# Fitting an antibody to a charged, helical surface

How can a binder cover a surface where arginines and lysines lie among aromatic and aliphatic side chains? Charged groups need water or polar partners, while nonpolar groups favor burial. Our target, a DUF7742 domain-containing protein from Paracoccaceae, poses this problem across its helices and loops. All structures and changes in binding here come from computation, not experiment.

Target sequence: MRTITHADVVRVARSVMRVPEPCVRAEISRYLAQAHAADLYRKRFGRIHPFWGNGSLGGAVPHLPAGCMEHSLSSPAYLRAIASVIEAVLDWRDRAE

Starting antibody Fv: VH: EVQLVESGGGLVQPGGSLRLSCAASGFTLDDGEVHWVRQAPGKGLEWVARIDLEDGTTRYADSVKGRFTISADTSKNTAYLQMNSLRAEDTAVYYCAKAVEDDDDDGEHVWGQGTLVTVSS VL: DIQMTQSPSSLSASVGDRVTITCRASQDIDKSGGSFLAWYQQKPGKAPKLLIYWTNELESGVPSRFSGSGSGTDFTLTISSLQPEDFATYYCQQGGGKTDTFGQGTKVEIK

Predicted complex (target, then binder):
Amino acid sequence: MRTITHADVVRVARSVMRVPEPCVRAEISRYLAQAHAADLYRKRFGRIHPFWGNGSLGGAVPHLPAGCMEHSLSSPAYLRAIASVIEAVLDWRDRAE
Amino acid sequence: EVQLVESGGGLVQPGGSLRLSCAASGFTLDDGEVHWVRQAPGKGLEWVARIDLEDGTTRYADSVKGRFTISADTSKNTAYLQMNSLRAEDTAVYYCAKAVEDDDDDGEHVWGQGTLVTVSS
Amino acid sequence: DIQMTQSPSSLSASVGDRVTITCRASQDIDKSGGSFLAWYQQKPGKAPKLLIYWTNELESGVPSRFSGSGSGTDFTLTISSLQPEDFATYYCQQGGGKTDTFGQGTKVEIK
């Protein structure tokens, strides 16, 4: 999987703000799996995956809804979303090891 | 034109060492993976090793693990396969391969022409 | 390492025949997000040529008579109507694991 950036974490966190709480972790895990697959697709075949992008985590998130408000770290819901993304990333790294 | 060219093959005695080079031209070895694949005379393809150019992670086939080392030098635009403790069964044509992204079109899957390594007394 | 077993090891066929080559992995090679299974064609004295990637994606410039399918442990390359230029050796390759593995090859010969 490609290096995960702060922008990637932000994009995933914003995308799961509207996801029901019991489904958040599964949704993040799906994006991580799709980003990983897209990264291998690019590295092995020299092509960008038509659905999941170039292997970046943010690229596996196809778009954010129009009118999505800018979030701040002062928002507890947004901060919890970011924490969920970070925890999912750490769990992914442990399984890949 | 994108191209990979292997060099460094030759005749070597069992237990000897060789270093193969895979020189890239027409693109930069700065991302993706480089693979080494070998083919013994009259036999099928055998994957040997890969290196991830982003993070330096290496992987090896069980048949060569501990004896072969894959590396890359981005300043020379070249990947390498250091082969130690060579055995008769290592006799093969060695190819390097890489998927290369093209700005104009789809990616391109590039193989070198191969370099022959013969391990014999 | 994951073992990849091709079947048959060789076959004889006539121009126009439908040819099916199978590849079986010793364990499930599907990862979350897909199967990293490729097919190559090789002619004597030449480097291999990629035909099919990601199980069923056709490489640019490869004729549409080539197709790939499968999942899990069982994968297939099909040539719908064999042409004179298709007499070659074919290899599958898995690349989703820690290591990559080729099948032993299938030689397609003229009858």
């Amino acid at each position: 999987m490609r290096t995960i950036t702060h922008a990637d974490v932000v994009r995933v966190a914003r995308s799961v703000m509207r996801v029901p709480e019991p489904c958040v972790r599964a949704e993040i895990s799906r994006y991580l799996a799709q980003a990983h697959a897209a990264d291998l697709y690019r590295k092995r075949f020299g092509r960008i995956h038509p659905f999941w992008g170039n292997g970046s985590l943010g690229g596996a998130v196809p778009h954010l809804p129009a009118g999505c408000m800018e979030h701040s770290l002062s928002s507890p819901a947004y901060l919890r979303a970011i924490a969920s993304v970070i925890e999912a990333v750490l769990d992914w790294r442990d399984r890949a090891e | 034109e994108v191209q990979l060219v292997e060099s460094g093959g030759g005749l070597v005695q069992p237990g000897g060492s060789l270093r193969l080079s895979c020189a890239a031209s027409g693109f930069t070895l700065d991302d993706g993976e480089v693979h080494w694949v070998r083919q013994a005379p009259g036999k099928g393809l055998e994957w040997v090793a890969r290196i991830d150019l982003e993070d330096g992670t290496t992987r090896y086939a069980d048949s060569v693990k501990g004896r072969f080392t894959i590396s890359a030098d981005t300043s020379k635009n070249t990947a390498y396969l250091q082969m130690n403790s060579l055995r008769a069964e290592d006799t093969a044509v060695y190819y390097c391969a890489k998927a290369v992204e093209d700005d104009d079109d789809d990616g391109e899957h590039v193989w070198g022409q191969g370099t022959l390594v013969t391990v014999s007394s | 390492d994951i073992q990849m077993t091709q079947s048959p090891s060789s076959l004889s066929a006539s121009v126009g025949d439908r040819v099916t080559i199978t590849c079986r992995a010793s364990q499930d090679i599907d990862k979350s997000g897909g199967s990293f299974l490729a097919w190559y064609q090789q002619k004597p004295g030449k480097a291999p040529k990629l035909l099919i990637y990601w199980t069923n994606e056709l490489e640019s410039g490869v004729p549409s008579r080539f197709s790939g399918s499968g999942s899990g442990t069982d994968f297939t390359l099909t040539i719908s109507s064999l042409q004179p230029e298709d007499f070659a050796t074919y290899y599958c390759q898995q690349g989703g694991g820690k290591t990559d593995t080729f099948g032993q090859g299938t030689k397609v010969e003229i009858k």

Numbering is sequential along each chain. Binder residues are labelled VH or VL; all others belong to the target. Initially, acidic VH residues form salt bridges with Arg42, Lys43 and Arg44, while VL aromatics rest against Ala37, Leu40, Tyr41 and Phase-neighboring Phe45. Each mutant is made from, and compared with, the best design so far.

## 1. VH position 107

Changing VH glycine 107 to glutamate makes the modelled interface deteriorate. This CDR-H3 glycine hydrogen-bonds to Arg47 through its backbone. An acid might seem a natural partner for arginine, but the mutant has no reliable pose, so the cause of the loss is unclear. The glycine stays.

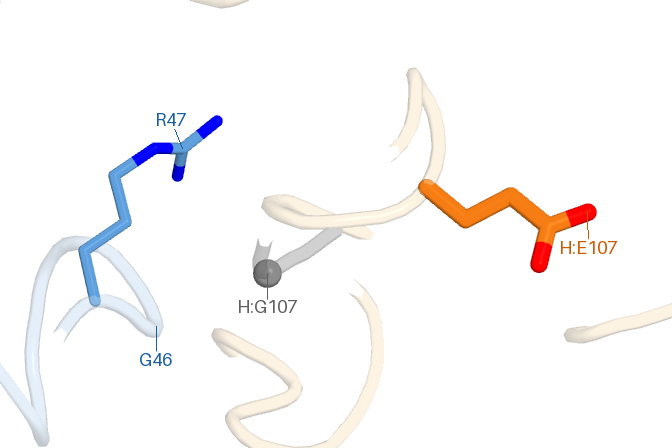
VH glycine 107 to glutamate, overlaid on the earlier pose near Gly46 and Arg47, with the old side chain gray, the new one orange and target residues blue. Throughout, dashed lines are the polar contacts of just the one model drawn; the text goes by what most predictions agree on, which may be fewer bonds.

## 2. VH positions 32, 52 and 107, VL position 36

With VH glycine 32 to glutamate, aspartate 52 to tyrosine and glycine 107 to histidine, plus VL phenylalanine 36 to valine, the modelled interface deteriorates. Tyrosine cannot reproduce the salt bridge from VH Asp52 to Lys43, and valine is smaller than the ring that lay on Ala37 and Leu40. Either could matter, but the pose is uncertain and the substitutions cannot be separated. None is kept.

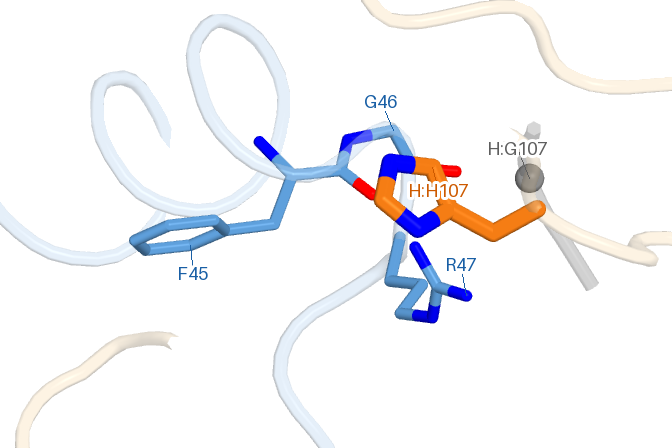
VH glycine 107 to histidine, overlaid on the earlier pose beside Phe45, Gly46 and Arg47.

## 3. VH positions 31 and 50, VL positions 33 and 36

This mutant combines VH aspartate 31 to methionine and arginine 50 to threonine with VL glycine 33 to isoleucine and phenylalanine 36 to isoleucine. The modelled interface is about as good as before. Losing VH Asp31 sacrifices a salt bridge to Arg42, while losing VH Arg50 removes a like charge near Arg44. These effects might cancel, though no dependable pose shows it. The starting design remains the best so far.

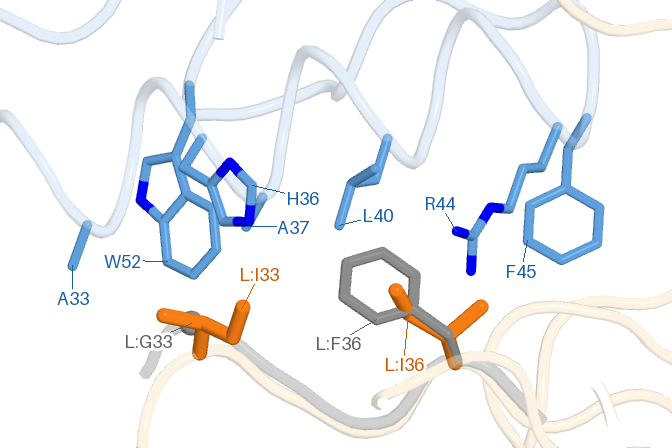
VL phenylalanine 36 to isoleucine and glycine 33 to isoleucine, with target residues including Ala37, Leu40 and Trp52.

## 4. VL position 95

The modelled interface improves with VL glycine 95 to phenylalanine. In CDR-L3, the glycine offered a backbone hydrogen bond to Arg44. The ring instead packs against Leu40, Arg44 and Phe45, and VL Ala38 and Leu50 also come to touch Phe45. The added nonpolar burial probably outweighs the lost bond; even arginine has a hydrocarbon stem for a ring to lean on. We carry VL Phe95 forward.

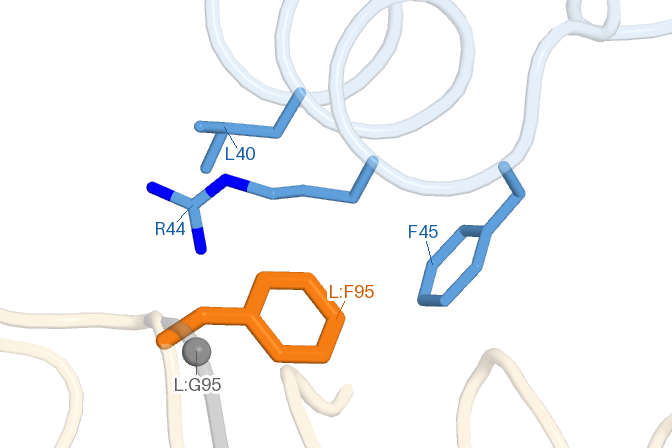
VL glycine 95 to phenylalanine among Leu40, Arg44 and Phe45.

## 5. VL position 32

VL serine 32 to phenylalanine leaves the modelled interface essentially unchanged. The CDR-L1 serine only grazes Ala33, whereas the ring lies against Ala33 and Trp92. The contacts do not explain why this brings no gain, and we retain the serine.

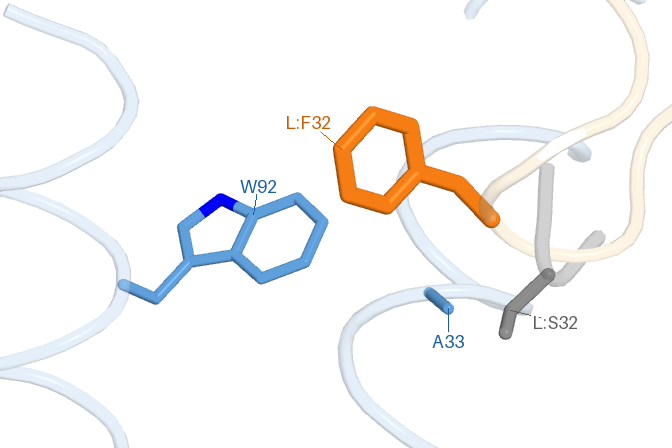
VL serine 32 to phenylalanine beside Ala33 and Trp92.

## 6. VH position 101, VL positions 31, 34 and 59

Here VH glutamate 101 to glutamine accompanies VL lysine 31 to leucine, glycine 34 to phenylalanine and glutamate 59 to glutamine. The modelled interface improves greatly.

Neither VL Lys31 nor VL Gly34, both in CDR-L1, had a stable target contact. Now the leucine meets Ala33 and Trp92, and the phenylalanine covers Gln34, Ala37 and Trp52, while VL Phe36 leaves Ala37. VL Gln59 hydrogen-bonds to Arg47 in place of a salt bridge, and VH Gln101 still touches Gly46. Elsewhere, VH Glu33 gains a salt bridge and a backbone hydrogen bond with Lys43. The new nonpolar packing is a plausible cause, but this mutant alone cannot apportion credit. All four substitutions join the best design so far.

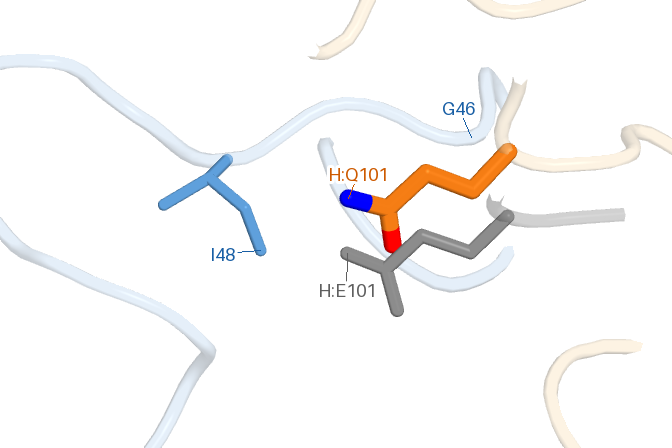
VH glutamate 101 to glutamine near Gly46 and Ile48.

## 7. VL position 32

In this new background, VL serine 32 to phenylalanine makes no appreciable difference to the modelled interface. The ring now lies along Ser29, Arg30 and Ala33, where serine only brushed Ala33. In both backgrounds, then, extra contact fails to bring a predicted benefit. Serine stays.

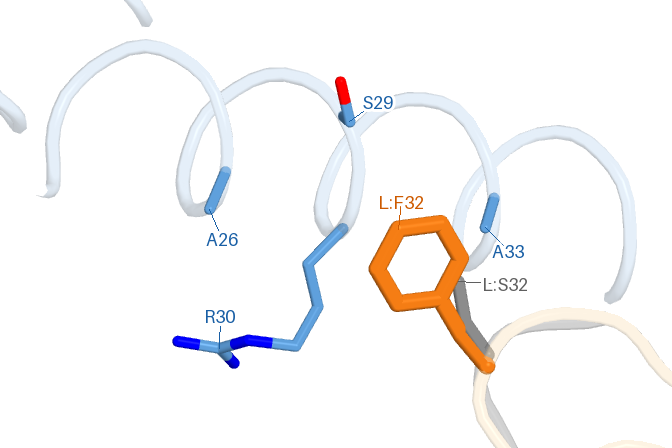
VL serine 32 to phenylalanine beside Ala26, Ser29, Arg30 and Ala33.

## 8. VL position 97

When we change VL glycine 97 to phenylalanine, the modelled interface deteriorates. This CDR-L3 glycine has no lasting target contact, and the ring scarcely reaches Ala96. Meanwhile VL Leu31 loses Ala33, and VL Phe34 shifts from Ala37 to Ala33. New hydrogen bonds to Tyr41 and His36 apparently do not compensate. The ring may disturb existing packing while burying little of itself, and it is dropped.

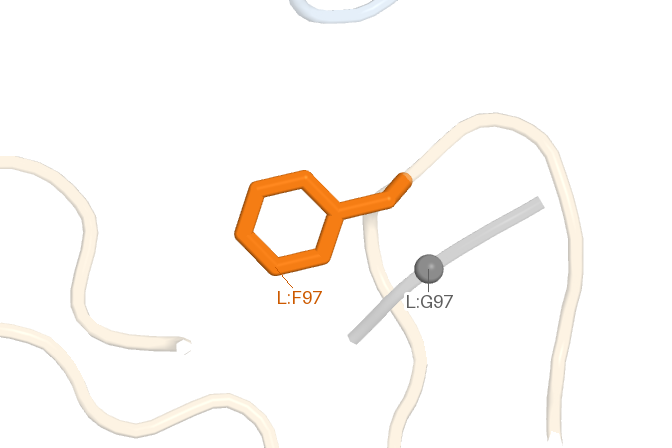
VL glycine 97 to phenylalanine, with no target residue close enough to draw.

## 9. VL position 31

Reverting VL leucine 31 to lysine makes the modelled interface deteriorate sharply. The packing on Ala33 and Trp92 disappears, and lysine finds no consistent partner; VH Asp105 also loses Ile48. This isolates one substitution from mutant 6 and shows that the leucine matters in the model. A likely reason is that it can cover a nonpolar patch without having to strip water from a charge. We keep it.

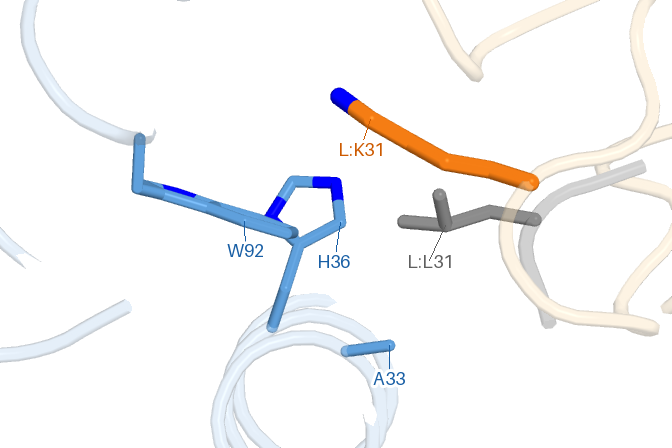
VL leucine 31 to lysine near Ala33, His36 and Trp92.

## 10. VH positions 99 and 105, VL positions 34 and 36

We combine VH alanine 99 to leucine and aspartate 105 to glycine with VL phenylalanine 34 to valine and phenylalanine 36 to isoleucine. The modelled interface deteriorates severely. VH Ala99 sat against Arg44 and Phe45, where leucine might be crowded, and VH Asp105 touched Ile48. The mutant also gives up the rings covering Gln34, Ala37 and Trp52, and His36 and Leu40. With no trustworthy pose, we cannot single out a cause. All four are discarded.

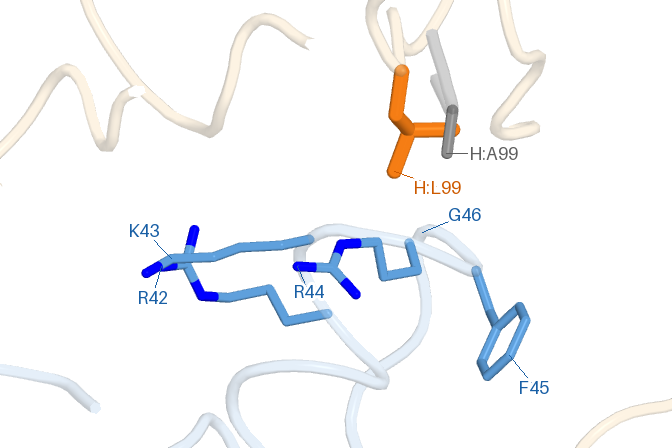
VH alanine 99 to leucine beside the target stretch from Arg42 to Gly46.

## 11. VH position 107

The modelled interface holds steady with VH glycine 107 to proline. Glycine by now only skims Phe45, Gly46 and Arg47, and proline packs on the last two. However, VH Asp106 loses its salt bridge to Arg47, VH Asp105 leaves Ile48 and VH Ala99 leaves Arg44. Gains and losses seem to balance, so glycine remains.

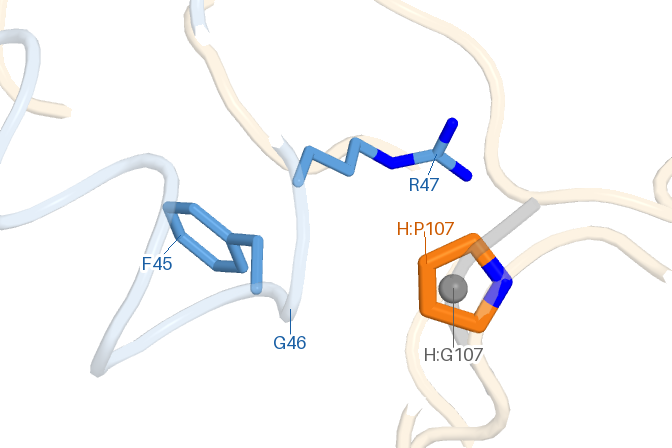
VH glycine 107 to proline beside Phe45, Gly46 and Arg47.

## 12. VH positions 100, 101, 107 and 109

Four CDR-H3 substitutions come together: VH valine 100 to isoleucine, glutamine 101 to proline, glycine 107 to proline and histidine 109 to phenylalanine. The modelled interface is much the same. The prolines touch Gly46, and VH Pro107 also Arg47, but the losses of mutant 11 recur. The isoleucine loses valine's faint touch on Gly46, and phenylalanine, like histidine, hardly meets Arg44. Little seems to be newly buried, and none is adopted.

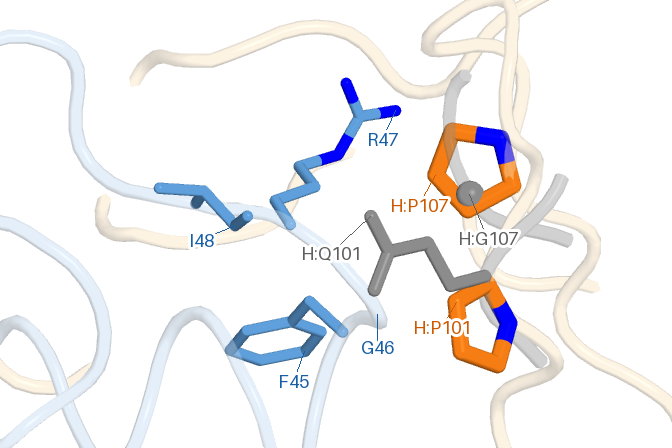
VH glycine 107 to proline and glutamine 101 to proline, with Phe45, Gly46, Arg47 and Ile48.

## 13. VH position 103

With VH aspartate 103 to tyrosine, the modelled interface improves. Despite the basic residues nearby, this CDR-H3 aspartate had no settled contact. Tyrosine packs against Arg42, Gly46, Arg47 and Ile48. The loop's other contacts shift too: VH Gln101 trades Gly46 for a hydrogen bond to the Arg42 backbone, and the VH Asp106 backbone bonds to Arg47, while VH Ala99 leaves Arg44 and VH Asp105 leaves Ile48. A broad ring probably suits these arginine stems and their nonpolar neighbors better than an unpaired charge does. VH Tyr103 is carried forward.

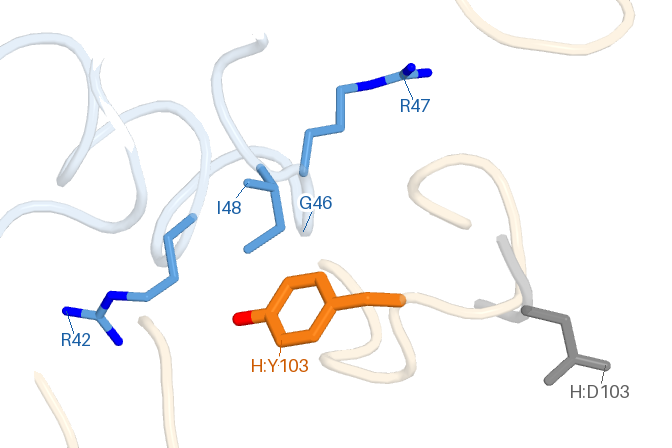
VH aspartate 103 to tyrosine, with the old binder overlaid on the new pose beside Arg42, Gly46, Arg47 and Ile48.

## 14. VH position 109

VH histidine 109 to tyrosine has no clear effect on the modelled interface. Both rings make only glancing contact with Arg44, as phenylalanine did in mutant 12. The position seems too peripheral for the choice of ring to matter, and histidine stays.

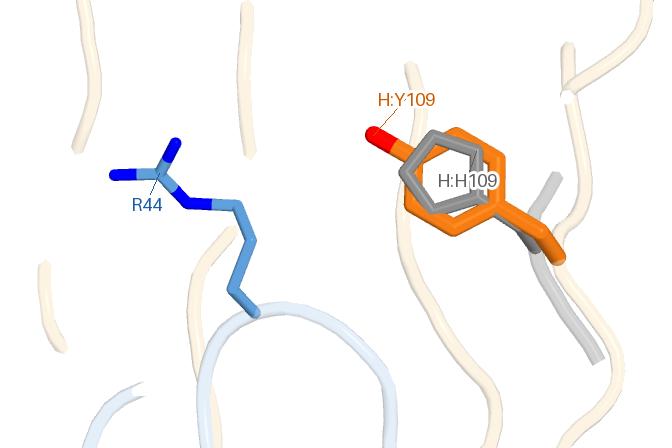
VH histidine 109 to tyrosine near Arg44.

## 15. VL position 34

After VL phenylalanine 34 to valine, the modelled interface deteriorates markedly. Valine retains Trp52 but loses Gln34 and Ala37. The hydrogen bonds from VH Asp106 and VL Gln59 to Arg47 also vanish, although VL Glu57 gains one to Tyr41. Both side chains are hydrophobic, so the difference probably lies in the ring's reach and flat shape. This substitution may also account for part of the loss in mutant 10. Phenylalanine is retained.

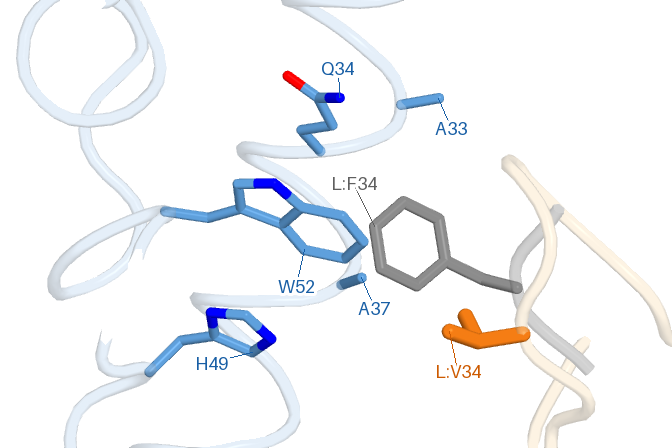
VL phenylalanine 34 to valine, with target residues including Gln34, Ala37 and Trp52.

## What this target asks of a binder

The best design overall is mutant 13, which carries VH Gln101 and Tyr103 with VL Leu31, Phe34, Gln59 and Phe95. Its modelled interface is far better than the starting one, though predicted with only moderate confidence.

Final sequence: VH: EVQLVESGGGLVQPGGSLRLSCAASGFTLDDGEVHWVRQAPGKGLEWVARIDLEDGTTRYADSVKGRFTISADTSKNTAYLQMNSLRAEDTAVYYCAKAVQDYDDDGEHVWGQGTLVTVSS VL: DIQMTQSPSSLSASVGDRVTITCRASQDIDLSGFSFLAWYQQKPGKAPKLLIYWTNELQSGVPSRFSGSGSGTDFTLTISSLQPEDFATYYCQQFGGKTDTFGQGTKVEIK

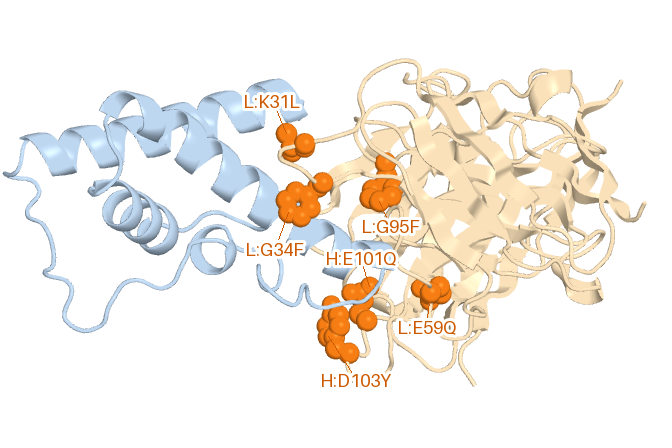
The final complex, with the target pale blue, the binder pale orange and side chains that differ from the start as orange spheres.

The predictions favor substantial nonpolar or aromatic side chains at four positions: leucine at VL 31 for Ala33 and Trp92; phenylalanine at VL 34 for Gln34, Ala37 and Trp52; phenylalanine at VL 95 for Leu40, Arg44 and Phe45; and tyrosine at VH 103 for Arg42 and Gly46 to Ile48.

Around these, VL Phe36, Tyr53 and Trp54 cover the helix from His36 to Phe45, while VH Asp31, Glu33, Asp52 and Glu54 and VL Asp100 pair with the basic stretch from Arg42 to Arg44. These residues, like the two new glutamines, are not tested individually.

The predictions argue against lysine at VL 31, valine at VL 34, phenylalanine at VL 97 and glutamate at VH 107, and show no reward for new rings at VL 32 or VH 109. Overall, they favor keeping the paired charges and adding bulk where it can settle against several target residues while preserving the main packing.